# Mutational analysis of a minibinder against an HTH cro/C1-type domain

A single phenylalanine supplied the only aromatic ring at the site examined here, on the HTH cro/C1-type domain-containing protein of Anoxybacter fermentans. A 76-residue helical minibinder was varied against this target, and each candidate was made from, and compared with, the best design so far, termed the incumbent. All structures and effects were obtained by computation rather than by experiment.

Target sequence: MKVNLEKLKNFLEERGWNEVIFARKMDLDYSYVYRVMRGQRGVGIKFLTRLIKLCDQNKLNFRDFIYLE

Starting binder sequence: QSREILERGLDVLDKFKEKKLLESPLFRRILRAFFRLASKANGEPDEEEEEEEEEESIAELEEELRRLIEEFERQQ

Structure prediction before any mutation:
């Protein structure tokens, strides 16, 4: 399973959120989010858990941001 | 071939969202089992540094996810 970072970046742009705002919304460390968004670090269970909750809060389907390969 | 059980796992996770059960322990267990299997099947390391667990085989991870899915289905 992989996270579609392009779709995630499009969502952030659509909402007008920079990565500092995104990390705050995800309740995650900024440095961790910074590396994830640049493909420098893989996604962990903490990131996925927070992403699913964020998607629910914004009435988005989290499956749109992940795919099986 | 873990693809089938992973797709079943995604369907179950959607049902937790639809029922607003995202804070339930079963949701967290299923999500964890799902992610561990998906990461193992792709050869990707687990990025959660605070969780140091014994290495499990793909077959063991598949069985764990299947058991949790069946537990959810019995509660329906």
């Amino acid at each position: 399973m992989k996270v579609n970072l392009e779709k995630l970046k499009n969502f952030l742009e659509e909402r007008g959120w920079n990565e500092v705002i995104f990390a705050r919304k995800m309740d995650l460390d900024y440095s961790y989010v910074y590396r994830v968004m640049r493909g420098q670090r893989g996604v962990g269970i903490k990131f996925l858990t927070r992403l699913i909750k964020l998607c629910d809060q914004n009435k988005l389907n989290f499956r749109d941001f992940i795919y099986l390969e | 071939q873990s693809r089938e059980i992973l797709e079943r796992g995604l369907d179950v996770l959607d049902k937790f969202k639809e029922k607003k059960l995202l804070e339930s322990p079963l949701f967290r267990r299923i999500l964890r089992a799902f992610f561990r299997l998906a990461s193992k099947a792709n050869g990707e390391p687990d990025e959660e540094e605070e969780e140091e667990e014994e290495e499990e085989s793909i077959a063991e991870l598949e069985e764990e996810l299947r058991r949790l899915i069946e537990e959810f289905e019995r509660q329906q």

## 1. Candidate L31F

L31F enlarged a leucine in the binder's second helix, whose contacts were unknown because the starting design could not be placed reliably. After this mutation, the binder was predicted to bind more loosely, and the starting design was kept. The candidate also lacked a dependable pose, so no contact explained the result.

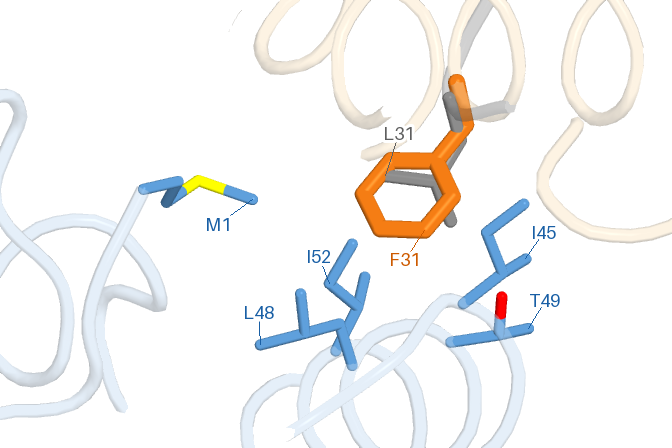
L31F, with the old side chain in gray, the new one in orange, and target residues including Ile45, Leu48 and Ile52 in blue. In every panel, a dashed line is a polar contact in that particular model; a bond that most other predictions lack is treated as absent in the text.

## 2. Candidate F35V

F35V shortened another second-helix residue of undefined contacts. Predicted engagement of the target improved, and the candidate became the incumbent. The binder now adopted a defined pose, with Val35 against target Gly44 and Ile45. A compact side chain probably allowed a close approach to the glycine that the ring had obstructed.

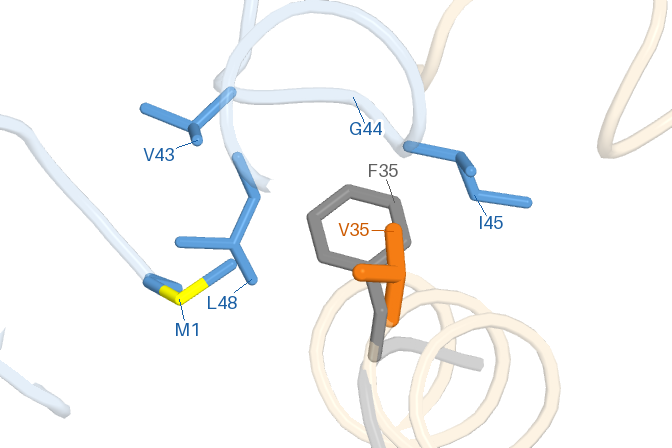
F35V beside target Val43, Gly44, Ile45 and Leu48.

## 3. Candidate A38I/E50Q

Binder Ala38, in the second helix, had grazed target Met1, and binder Glu50, in a loop, had grazed target Ile45. The predicted result of A38I with E50Q was worse binding, and both were discarded. No reliable pose remained. Isoleucine may have crowded the interface, although its effect was not separated from the loss of charge.

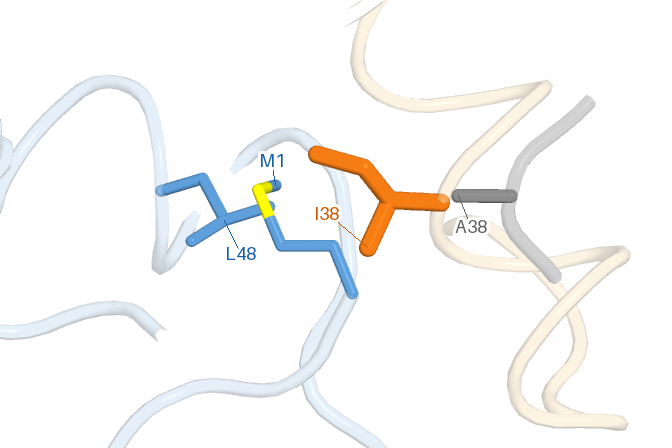
A38I with target Met1 and Leu48.

## 4. Candidate E49K

E49K reversed the charge of a binder loop residue that had no persistent target contact. It appeared to have no effect on modelled binding and was not retained. The lysine likewise found no partner, and binder Phe34 lost its packing against target Leu48 without evident cost.

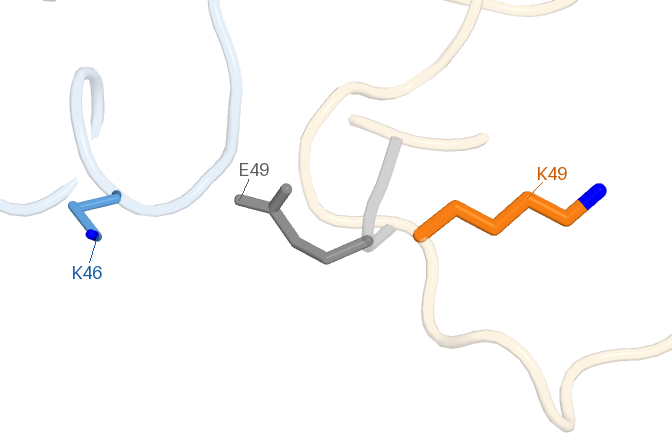
E49K and target Lys46.

## 5. Candidate L6K/D14Y

In the binder's first helix, Leu6 had rested on target Leu68, and Asp14 on target Arg63. After L6K and D14Y, the binder was expected to bind more loosely, and the incumbent stood. The pose became uncertain. Either placing a charge against leucine or exchanging an acid for a bulky ring beside arginine could have been responsible.

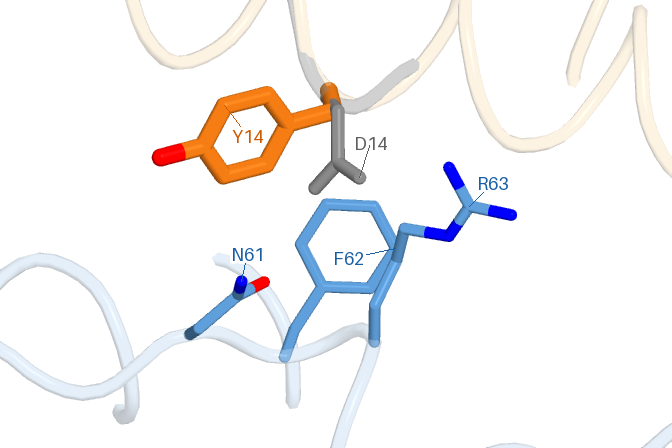
D14Y with target Asn61, Phe62 and Arg63.

## 6. Candidate K17Y

K17Y replaced a first-helix lysine that lay against target Asp56 and hydrogen-bonded to the backbone of target Leu60. Predicted engagement was comparable to that of the incumbent, which was kept. The tyrosine spread across the target from Ile52 to Phe62 and hydrogen-bonded to the backbone of Cys55, Asp56 and Leu60. Losses elsewhere may have offset these gains, including packing on target Leu48 and the salt bridge from binder Glu7 to target Arg63.

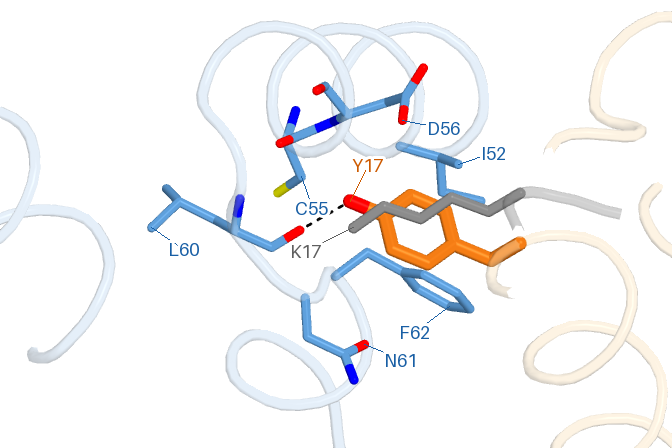
K17Y among target Ile52, Cys55, Asp56, Leu60, Asn61 and Phe62.

## 7. Candidate D14E/F27V

Binder Asp14 had touched target Arg63, and binder Phe27, in the second helix, had touched target Ile52. For D14E with F27V, the prediction was essentially no change, and neither was adopted. Glu14 formed a salt bridge with target Arg63 and a hydrogen bond to target Asn61, whereas Val27 lost contact and binder Glu23 gave up its salt bridge to target Lys53. Opposing effects possibly cancelled.

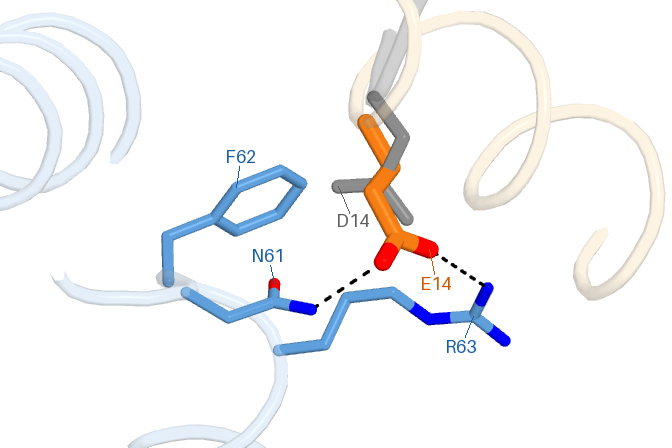
D14E beside target Asn61, Phe62 and Arg63.

## 8. Candidate L31A

L31A truncated a leucine that now sat against target Leu48 and Thr49. It appeared to improve modelled binding and was carried forward. The alanine only brushed the target, but binder Leu13 gained contact with target Ile52, and binder Phe27 with target Thr49. Less bulk probably let both helices settle closer, consistent with the poorer prediction for phenylalanine here.

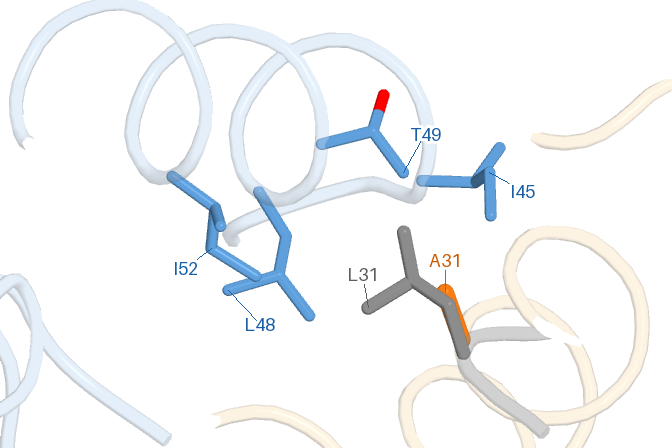
L31A opposite target Ile45, Leu48, Thr49 and Ile52.

## 9. Candidate S39F/E48P

Binder Ser39, in the second helix, had lightly touched target Val43, while the loop residue Glu48 had contacted target Ile45 and hydrogen-bonded to its backbone. After S39F and E48P, looser binding was predicted, and both were dropped. Phe39 covered target Gly42, Val43 and Gly44, but Pro48 made no lasting contact. The lost hydrogen bond, a stiffened loop or the added bulk could each have contributed.

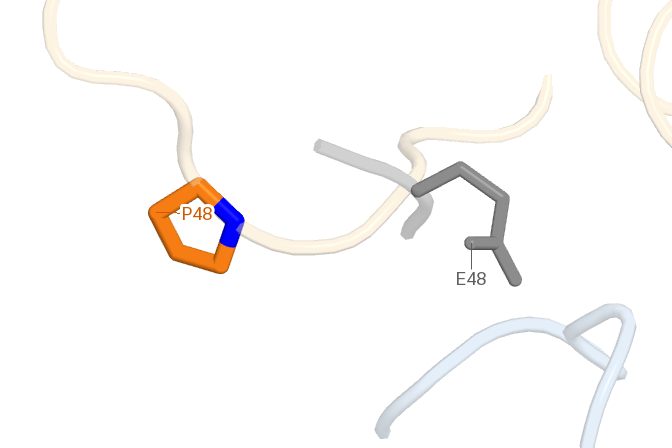
E48P, with the old binder laid onto the new pose and no target residue near enough to draw.

## 10. Candidate K17W

K17W placed an indole where lysine still met target Asp56 and the Leu60 backbone. Computed engagement was reduced, so the incumbent remained. Tryptophan reached much the same surface as tyrosine, without the backbone hydrogen bonds, and the contacts gained with L31A disappeared. The large ring may have propped the helices away from the target.

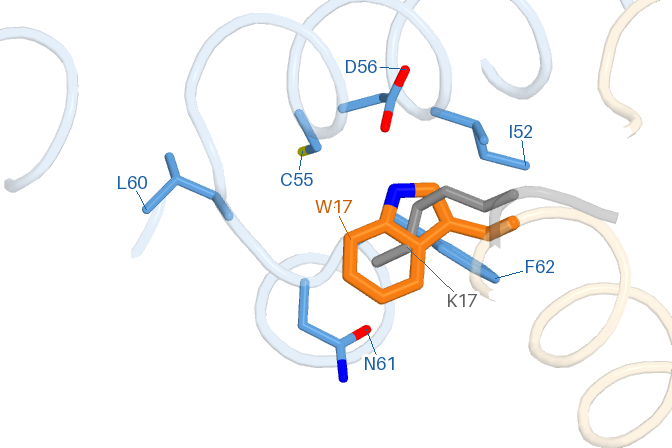
K17W among target Ile52, Asp56, Leu60, Asn61 and Phe62.

## 11. Candidate I5L/K17R

I5L altered a first-helix residue with no regular target contact, and K17R replaced the lysine beside target Asp56 and Leu60. The prediction was much better binding, and both mutations entered the incumbent. Arg17 formed a salt bridge with target Asp56, Leu5 stayed unengaged, and binder Glu48 released target Ile45. Pairing of guanidinium with carboxylate was the likelier explanation, although neither mutation was tested alone.

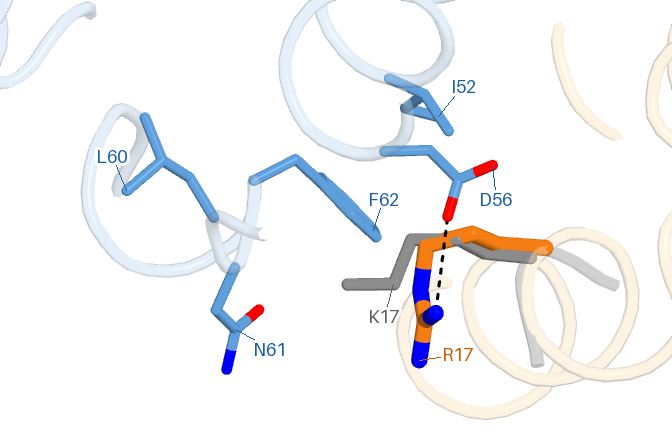
K17R with target Ile52, Asp56 and Leu60.

## 12. Candidate L13N/D14R

In the first helix, binder Leu13 had lain against target Ile52, and binder Asp14 against target Phe62. L13N with D14R appeared to impair modelled binding severely and was rejected. The binder could no longer be placed with confidence. Asparagine would suit a hydrophobic contact poorly, and arginine might repel target Arg63, but their shares were unresolved.

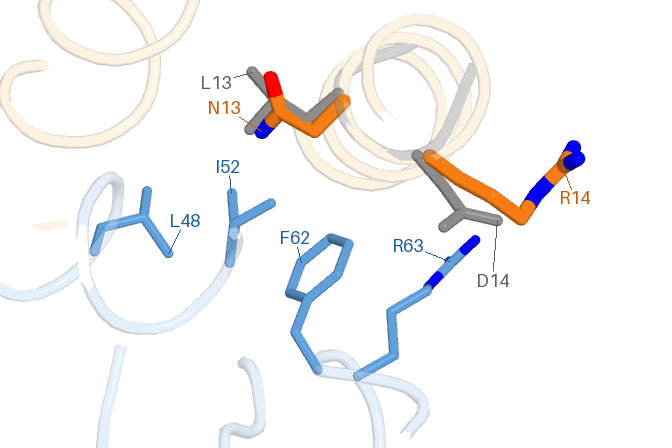
L13N and D14R, laid onto the earlier design's pose, with target Leu48, Ile52, Phe62 and Arg63.

## 13. Candidate E64L

E64L changed a third-helix glutamate that had no stable target contact. After this mutation, the binder was predicted to bind as before, and the incumbent was kept. Binder Arg17 gained contact with target Ile52, but the new leucine lay away from the interface, which probably explained the indifference.

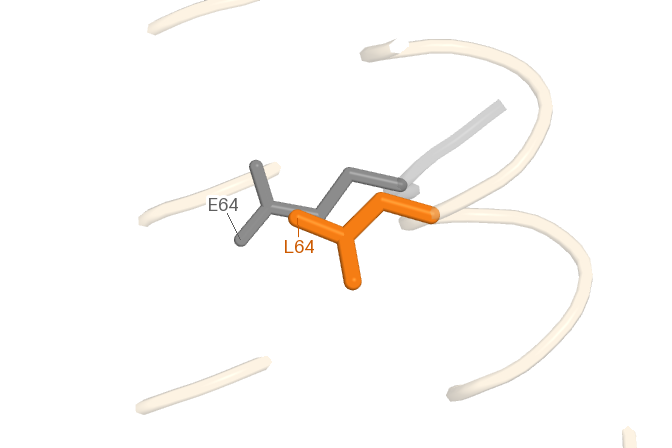
E64L, with no target residue near enough to draw.

## 14. Candidate R3L/D11E

On the first helix, binder Arg3 had leaned on target Leu68, and binder Asp11 had formed a salt bridge with target Arg63. With R3L and D11E, predicted engagement was comparable, and neither was retained. Leu3 preserved the packing, whereas Glu11 only skimmed the arginine, suggesting that this salt bridge was dispensable or its loss compensated.

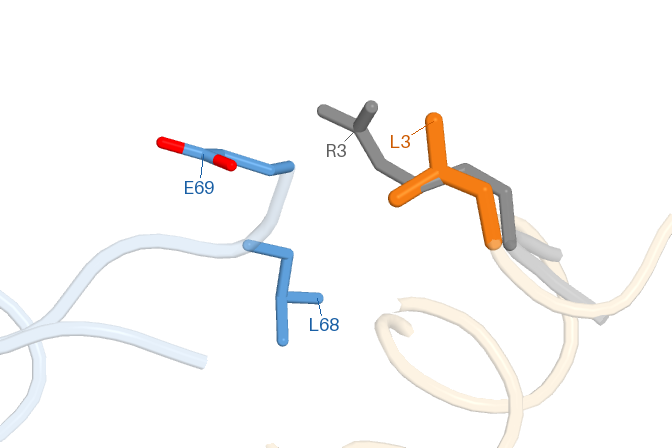
R3L beside target Leu68 and Glu69.

## 15. Candidate K15Q/R28E

Binder Lys15, in the first helix, had no consistent partner, while Arg28, in the second, had rested on target Ile45. For K15Q with R28E, the prediction was better binding, and both were carried forward. Gln15 remained free, Glu28 lightly touched target Lys53, and binder Leu22 regained contact with target Asp56. Reduced positive charge may have suited the lysine's surroundings, though neither mutation could be credited individually.

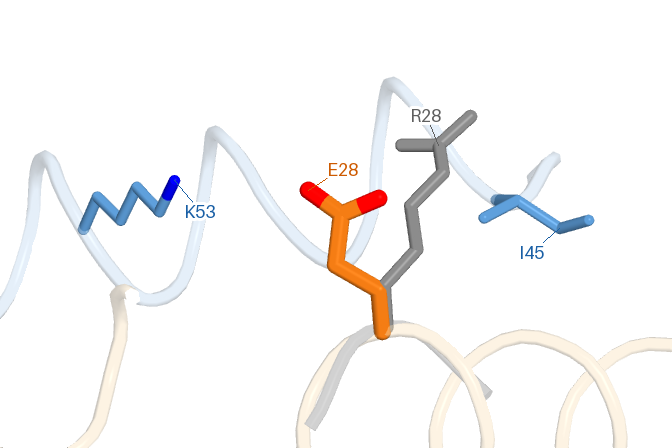
R28E with target Ile45 and Lys53.

## 16. Candidate Q1S/E49D

Q1S and E49D altered the binder's amino terminus and a loop residue, neither in sustained contact with the target. The pair appeared to improve modelled binding and was accepted. Neither new residue engaged the target, so the contacts did not explain the gain.

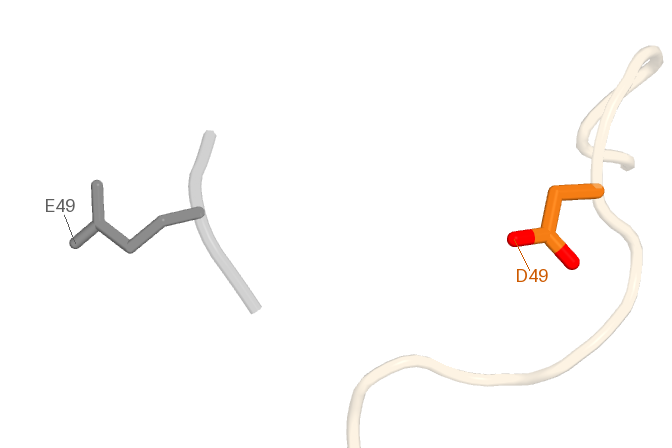
E49D, with the old binder laid onto the new pose and no target residue near enough to draw.

## The final design and the preferences of the site

The best design combined Q1S, I5L, K15Q, K17R, R28E, L31A, F35V and E49D. It had a confidently modelled interface and was predicted to bind far better than the start.

Final binder sequence: SSRELLERGLDVLDQFREKKLLESPLFERIARAFVRLASKANGEPDEEDEEEEEEESIAELEEELRRLIEEFERQQ

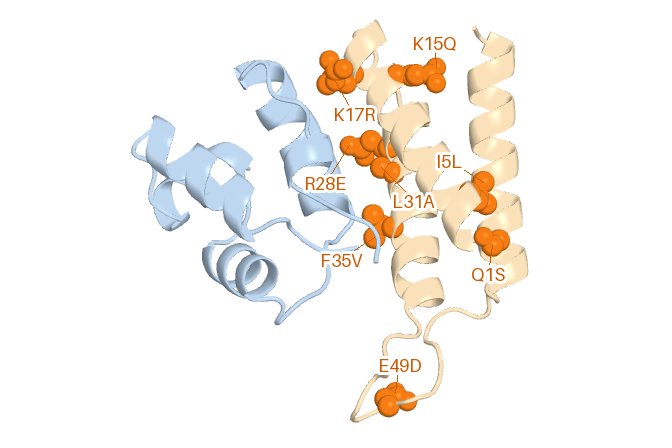
The final complex, with the target in pale blue, the binder in pale orange and side chains that differ from the start as orange spheres.

The predictions favored a largely hydrophobic face built from two binder helices. On the first, Leu6 and Leu10 covered target Leu68, Leu10 also met target Phe62, and Leu13 met target Ile52. On the second, Phe27 lay against target Thr49 and Ile52, and Phe34 against target Met1 and Leu48. The clearest preference, supported by single mutations, was for compact side chains at binder positions 31 and 35, where alanine and valine faced the target's Gly44 to Thr49 stretch.

Around this face, the predictions favored complementary charge, on less direct evidence: binder Arg17 beside target Asp56, acids at binder positions 23 and 28 near target Lys53, and acids at 11 and 14 near target Arg63. They argued against phenylalanine at binder positions 31 and 35 and tryptophan at 17, and against paired mutations that made Leu6 or Leu13 polar while removing the acid at 14. Larger side chains that added local contacts at the expense of contacts elsewhere brought no predicted benefit.